Q: The target is a PpiC domain-containing protein from an Acidobacteriota bacterium.

Target sequence: MPMRTNRSAAVTAVALGFLLTIARCSSSGSRSGSASGTSSATAATAAPAPPPAPTAEHIKLQHILIAFAGKVPGKNVTRTQDEARALAHQILNRAKKGEDFDSLVRTYTDDRAPGIYGLANSGVTPAPGEFSRDRMVPAFGEVGFSLAPGEIGIAEYDPVKSPYGWHVIKRLE

Starting minibinder: QINSQAGRYMMKQLLKRLRELGVSLFVVREVRFAMEEGDREELRRVLKINLSPKDFKKIMRDFFGEQ

Predicted structure:
């Protein structure tokens, strides 16, 4: 069995912490003898407003990395930071106009094709082969979870939050 | 520290080798974290999952002296 069929880095993720809101439980009823109903008292009818529609627990992203000199181990990227910024935004615009994203990945990425990765959100246990958002490149995860399926965005280079360069990101699922 | 300089050199060589083998940058990032944290068990696990058995064995031999 090839190791690549294990699909990706298994990452130890400690998933904690959906926000819990304590809601009044009891949907009325003259017999508030709650002997067996208390576990349903955490029922989400009094839960906070449904999570904002874009907050998925699991997503699938495809990305194009546009790096610049010195930012990617093992690859001799020669473009400057300014050239990487300009190229990344050119590619973003082309992708948003409907150019085939998989072809753009294969042509431009400084990572690897096809550049498809599953992520589990903060507090969600990663499925096999998924990355935890909490250990991912921060801007990549932030942008990825902000997209609706089919949307395309960009994570801007930042020495801390996106240290390899620009990520042009399409949410697949 | 002097050992940290030698350790950084070895890490750079390992990460370069992984990229030459086609390992994705996100996996390479996880390997870097495991090395920086000194977590040999996590390092071994990430490498084993993301390399062919042949490449895994060669990496462990070349960089960590294993059979």
């Amino acid at each position: 069995m090839p190791m690549r069929t294990n699909r990706s880095a298994a990452v130890t993720a400690v998933a904690l912490g959906f926000l819990l809101t304590i809601a009044r439980c009891s949907s009325s009823g003259s017999r508030s003898g709650s002997a067996s109903g208390t576990s349903s008292a955490t029922a989400a009818t009094a839960a906070p407003a449904p999570p904002p529609a874009p907050t998925a627990e699991h997503i699938k992203l495809q990305h194009i990395l546009i790096a610049f000199a010195g930012k990617v181990p093992g690859k001799n990227v020669t473009r400057t930071q300014d050239e990487a910024r300009a190229l990344a935004h050119q590619i973003l615009n082309r992708a948003k106009k409907g150019e085939d994203f998989d072809s753009l990945v294969r042509t431009y990425t400084d990572d690897r094709a096809p550049g498809i990765y599953g992520l589990a959100n903060s507090g969600v246990t990663p499925a096999p082969g998924e990355f935890s958002r909490d250990r991912m490149v921060p801007a990549f995860g932030e942008v990825g979870f902000s997209l609706a399926p089919g949307e395309i965005g960009i994570a801007e280079y930042d020495p801390v939050k996106s240290p390899y360069g620009w990520h042009v990101i399409k949410r697949l699922e | 520290q002097i050992n940290s300089q030698a350790g950084r050199y070895m890490m750079k060589q390992l990460l370069k080798r992984l990229r030459e083998l086609g390992v994705s940058l996100f996996v390479v990032r996880e390997v870097r974290f495991a090395m920086e944290e000194g977590d040999r068990e996590e390092l071994r696990r990430v490498l084993k999952i993301n390399l062919s058995p042949k490449d895994f064995k060669k990496i462990m031999r070349d960089f960590f002296g294993e059979q």

A: Every structure here is computed, so each effect on binding is a prediction, not a measurement.

Q: What does Q1N do to the binder?

A: Q1 sits in a loop with no lasting target contact. Predicted binding is unchanged. The pose shifts, but N1 is equally uninvolved, and the starting design remains the current lead.

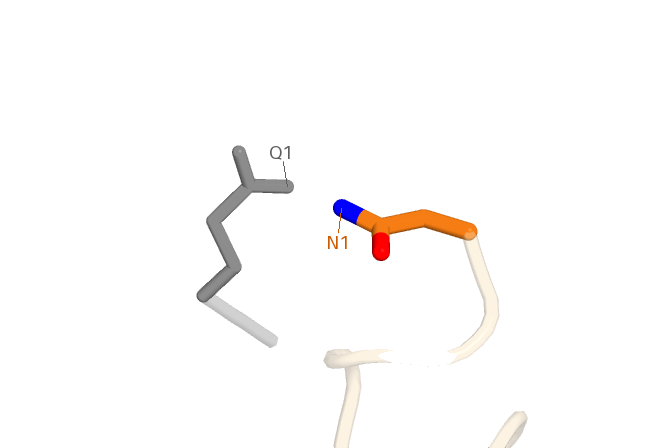
Q1N, with the old side chain gray and the new orange; target residues, blue in close-ups, are too distant to appear. Only one of the repeated predictions is pictured each time, with dashes for its possible hydrogen bonds; only those that persist from model to model count as bonds in the text.

Q: And R29K/R45I/N50I/S52L?

A: Only R29, on helix 2, engages the target, touching V137 and hydrogen-bonding to the R135 backbone. This candidate badly underperforms in silico. It cannot be placed reliably, and no single substitution can be blamed.

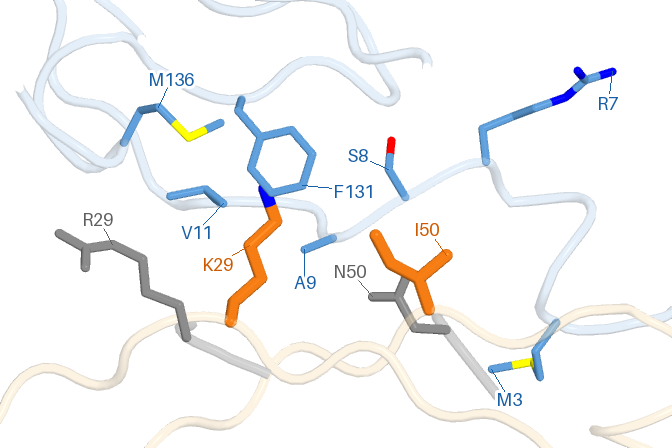
R29K/N50I overlaid on the earlier pose, near target F131 and M136.

Q: What about E37T?

A: E37, on helix 2, forms a salt bridge with target R135. The candidate ties with the current lead. T37 loses that contact while binder V27 settles against target F131, so the bridge seems dispensable.

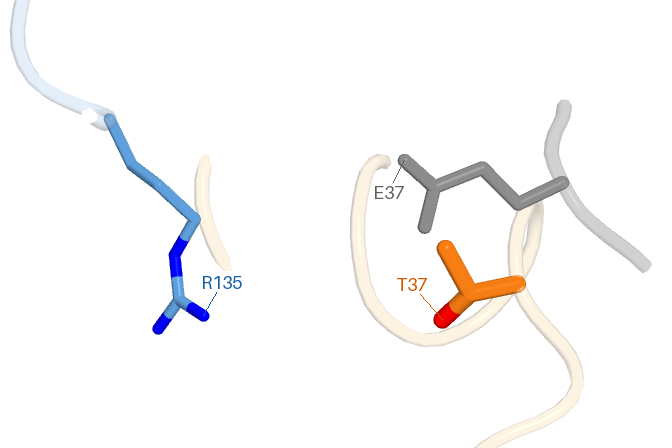
E37T beside target R135.

Q: How does F26S fare?

A: F26, on helix 2, nestles among target H63, Y117, F131, M136, V137, F140 and H167. Serine is predicted to weaken binding sharply. No dependable pose emerges, probably because a small polar group cannot fill this largely hydrophobic pocket.

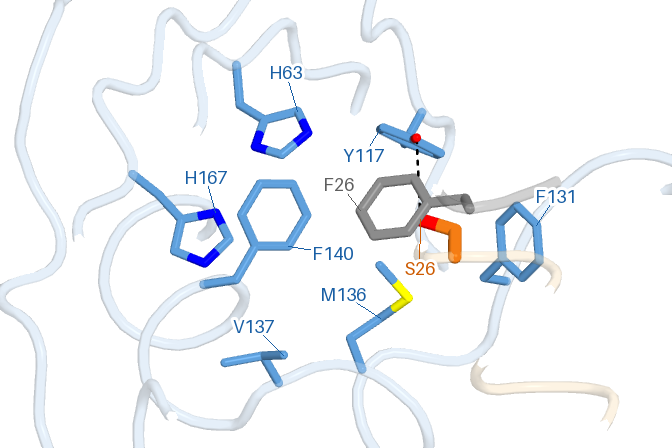
F26S among target H63, Y117, F131 and F140.

Q: What happens with F26E/R29A?

A: It replaces both the ring in that pocket and the arginine touching target R135 and V137. Predicted binding is far weaker, and the placement is uncertain. Burying a carboxylate is a plausible cost, though R29A may contribute.

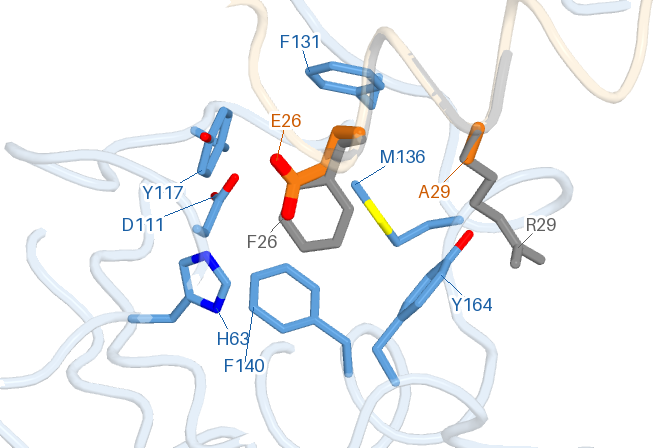
F26E/R29A overlaid on the earlier pose, near target H63, M136 and F140.

Q: And E37V/K48N?

A: E37 pairs with target R135, while K48, on helix 3, has no steady partner. Performance in silico holds level. Neither new residue engages, the pose shifts, and binder V27 meets target F131. Again the bridge looks optional.

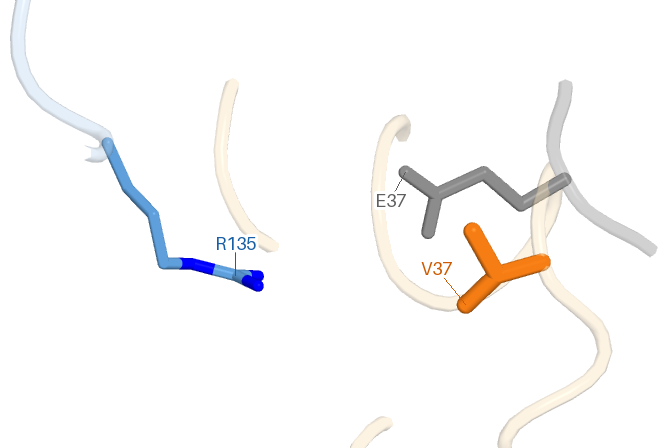
E37V beside target R135.

Q: What does V27W/K48Y/I49Y/L51R do?

A: V27, on helix 2, grazes target F131, and the others make no lasting contact. The set is predicted to weaken binding greatly, leaving no trustworthy pose. Tryptophan might crowd the interface, or the other substitutions might disturb the fold.

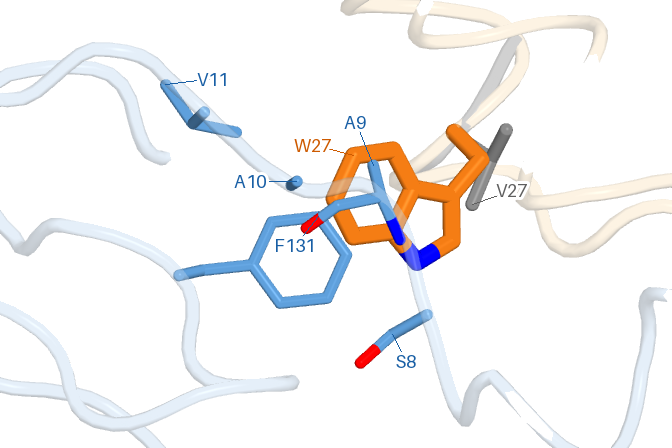
V27W overlaid on the earlier pose, near target V11 and F131.

Q: What about F26L?

A: F26 fills the pocket around target H63 and F140. This candidate performs about as well as the current lead. Leucine keeps much of the pocket but loses target F131 and H167. In the shifted pose, binder S24 trades target R112 and Y117 for a hydrogen bond to D111, while binder V27 and R29 reach target F131 and M136, respectively. An aromatic ring apparently is not essential, but F26 stays.

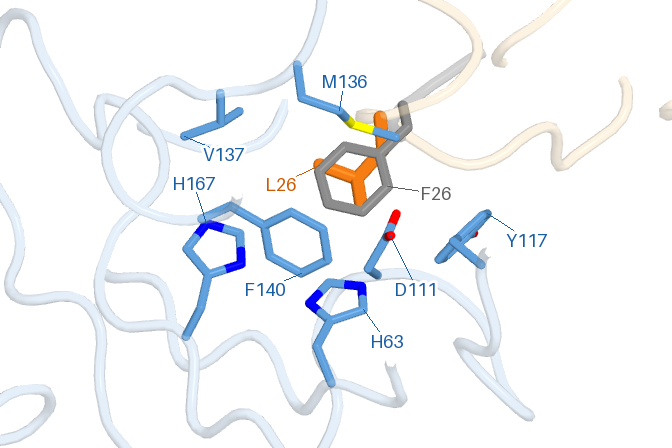
F26L among target H63, Y117, M136 and F140.

Q: How does L15D/K16D/R19L/E30K fare?

A: On helix 1, L15 has no steady partner, K16 brushes target G74, and R19 touches target P73, hydrogen-bonds to the D110 backbone and pairs with D111. Binder E30, on helix 2, meets target F131 and R135. The candidate underperforms severely in silico and has no reliable placement. Removing salt bridges could explain this, though the effects cannot be separated.

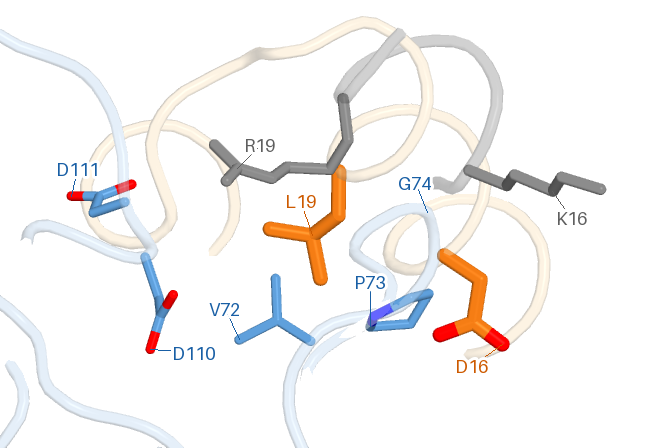
K16D/R19L near target P73, G74, D110 and D111.

Q: And L15M/L25D?

A: L15 is unengaged, whereas L25, on helix 2, rests against target V72 and Y164, its backbone hydrogen-bonded to D111. Predicted binding falls steeply. The pose is unresolved, plausibly because aspartate suits neither the nonpolar patch nor acidic D111, although L15M may also matter.

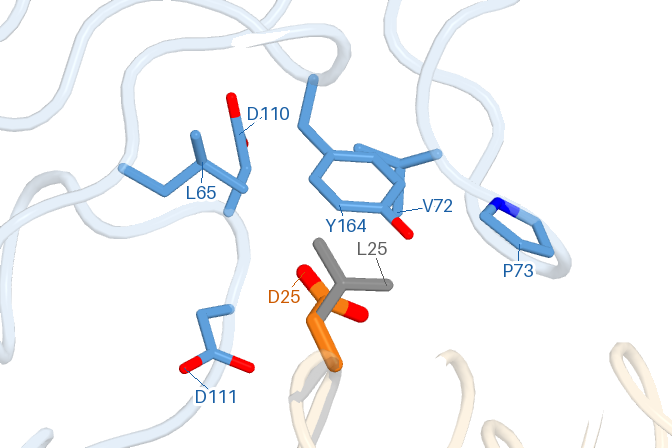
L25D overlaid on the earlier pose, near target V72, D111 and Y164.

Q: What does L51I do?

A: L51 lies in a loop without steady target contact. Predicted binding stays about the same. The pose shifts, but isoleucine finds no partner either.

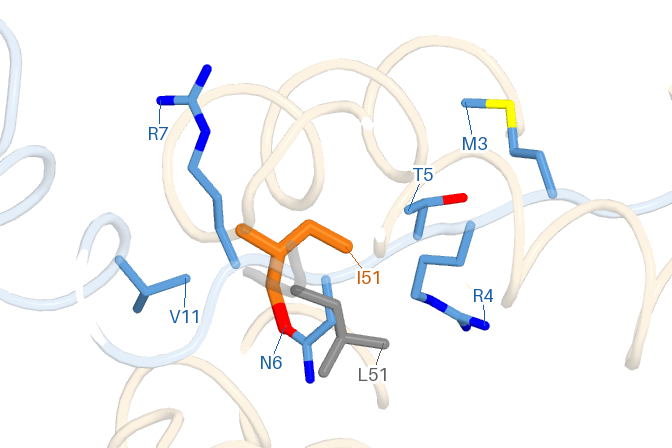
L51I near target M3, R4 and R7.

Q: What about R45E?

A: R45, on helix 3, has no stable hold on the target. Reversing its charge is neutral in silico. E45 stays unengaged, though binder E42 pairs with target R135 in a shifted pose. The starting design is still the current lead.

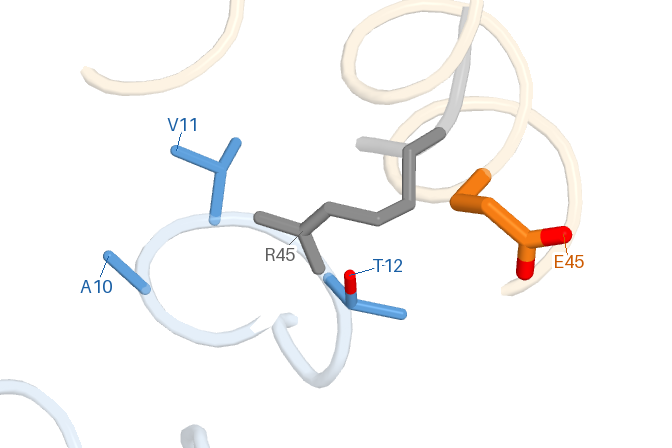
R45E near target A10, V11 and T12.

Q: How does V27A/F33R fare?

A: On helix 2, V27 grazes target F131 and F33 lies against target R135. This candidate outperforms the start in silico and becomes the current lead. A27 still skims F131, while R33 lies along R135 and hydrogen-bonds to its backbone. The pose shifts, and binder E30 loses its bridge to R135. The new hydrogen bond may outweigh the nearby like charges, but either substitution could be responsible.

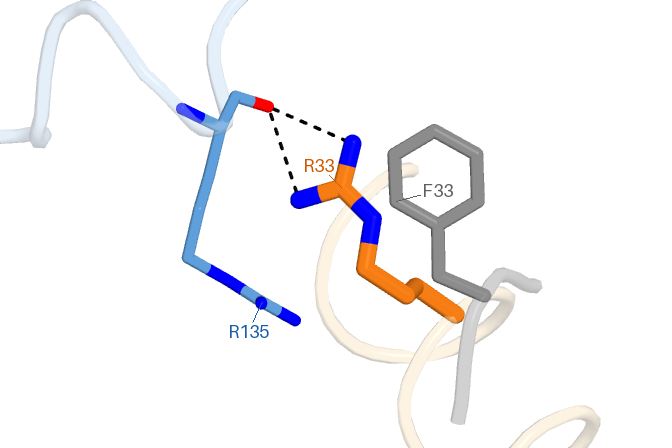
F33R beside target R135.

Q: And E30K on that background?

A: E30 now just leans on target F131. Lysine is predicted to weaken binding drastically, with no credible pose. The salt bridge is already gone, so a likelier cause is added positive charge near binder R33 and target R135.

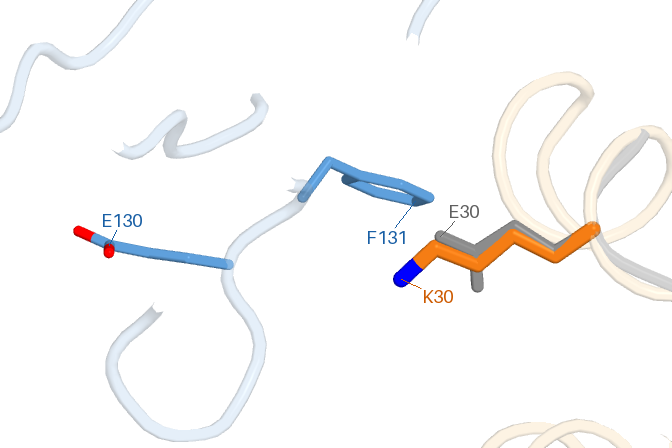
E30K overlaid on the earlier pose, near target E130 and F131.

Q: What happens with L25F?

A: In the current lead, L25 contacts target V72, P73, D111 and Y164. Phenylalanine underperforms by a wide margin in silico. Its placement is uncertain, and the ring may be too bulky for this site.

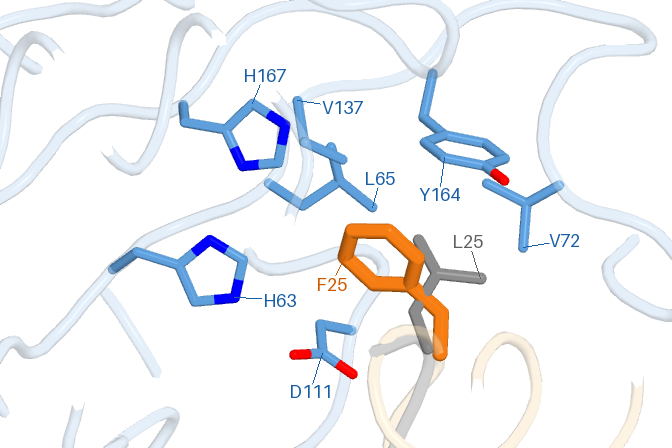
L25F among target L65, V72, D111 and Y164.

Q: What about V23I/S24N?

A: In the loop before helix 2, V23 brushes target R112, and S24 sits against target R112 and Y117. Much weaker binding is predicted, without a dependable pose. This turn may have little room for larger side chains, though neither substitution is tested alone.

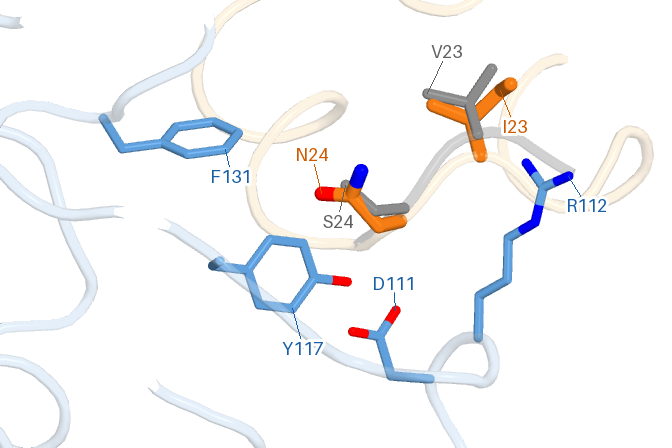
V23I/S24N near target D111, R112 and Y117.

Q: And L25I?

A: L25 touches target V72, P73, D111 and Y164. Isoleucine is predicted to strengthen binding and joins the current lead. It keeps Y164 and D111, including the backbone hydrogen bond, but gives up V72 and P73. Its branched shape may fit better, though the contacts do not explain the gain.

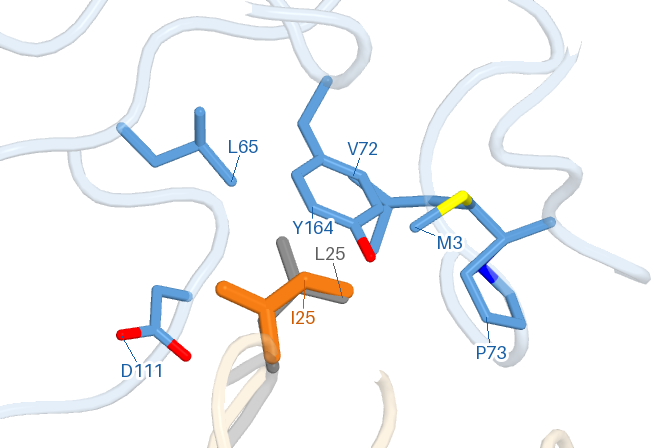
L25I among target L65, V72, P73, D111 and Y164.

Q: How does K12F/F26V fare?

A: K12, on helix 1, has no steady partner, while F26 occupies the hydrophobic pocket. In silico, the pair heavily underperforms the current lead and cannot be placed with confidence. Valine may lack the reach of leucine or phenylalanine, though K12F could share the blame.

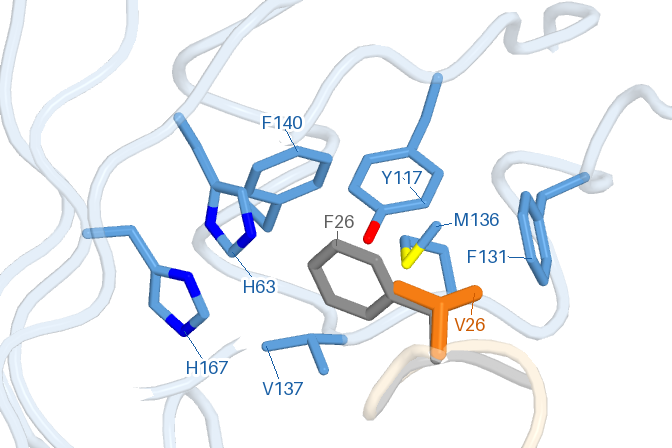
F26V overlaid on the earlier pose, among target H63, F131 and F140.

Q: What does Q1N/Q5P/L15E/R29Y do?

A: Q1, Q5 and L15 make no lasting contact, and R29 touches target V137 and the R135 backbone. The combination is predicted to strengthen binding and becomes the current lead. Y29 spreads over target M136, V137, P163 and Y164, E15 reaches target P73, and N1 and P5 stay unengaged. Binder I25 gains target L65, and binder R33 moves its hydrogen bond to the backbone of target D134. Tyrosine covering a nonpolar surface is a plausible reason, but its effect is not isolated.

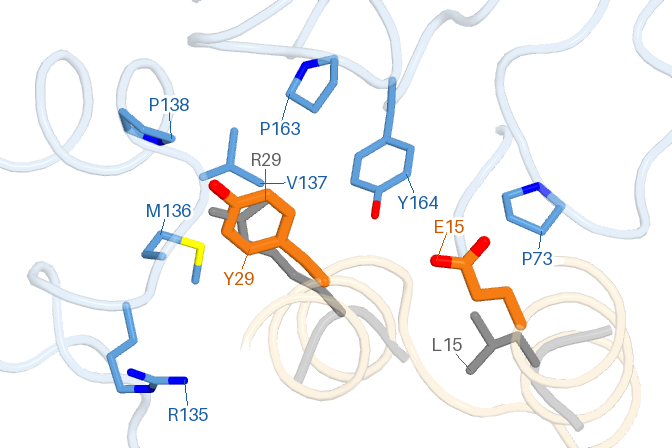
L15E/R29Y near target P73, M136, V137, P163 and Y164.

Q: Which design is best overall?

A: The one carrying Q1N/Q5P/L15E/L25I/V27A/R29Y/F33R. It far outperforms the start in silico, with a confidently modelled interface.

Its sequence: NINSPAGRYMMKQLEKRLRELGVSIFAVYEVRRAMEEGDREELRRVLKINLSPKDFKKIMRDFFGEQ

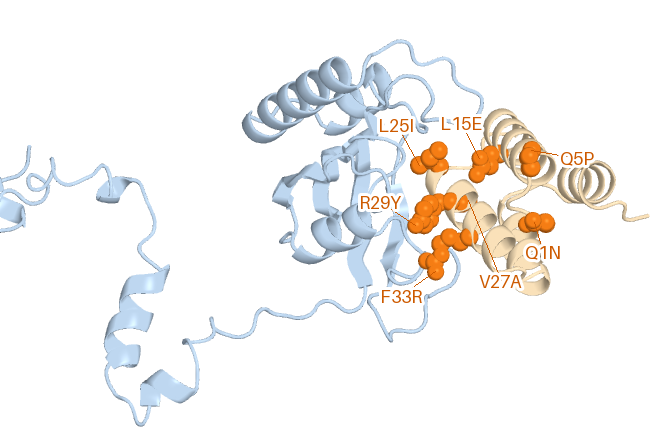
The final complex, with the target pale blue, the binder pale orange and side chains that differ from the start as orange spheres.

Q: What does this target want from a binder?

A: The predictions favor a hydrophobic face on helix 2. Position 26 needs a sizeable nonpolar side chain, phenylalanine or leucine, for the pocket around target H63 and F140. Position 25 prefers isoleucine to leucine beside target Y164. Binder Y29 against target V137 and P163, a small A27 by target F131, and R33 along target R135 all belong to favorable combinations.

Around that face, the best design keeps binder R19 paired with target D111, the binder's compact G22 to S24 loop against target R112, and binder E30 on target F131. The salt bridge from binder E37 appears optional.

The predictions argue against serine at 26, phenylalanine at 25 and lysine at 30. Less directly, combined substitutions warn against acids at 25 or 26, valine at 26, and a bulkier loop at 23 and 24.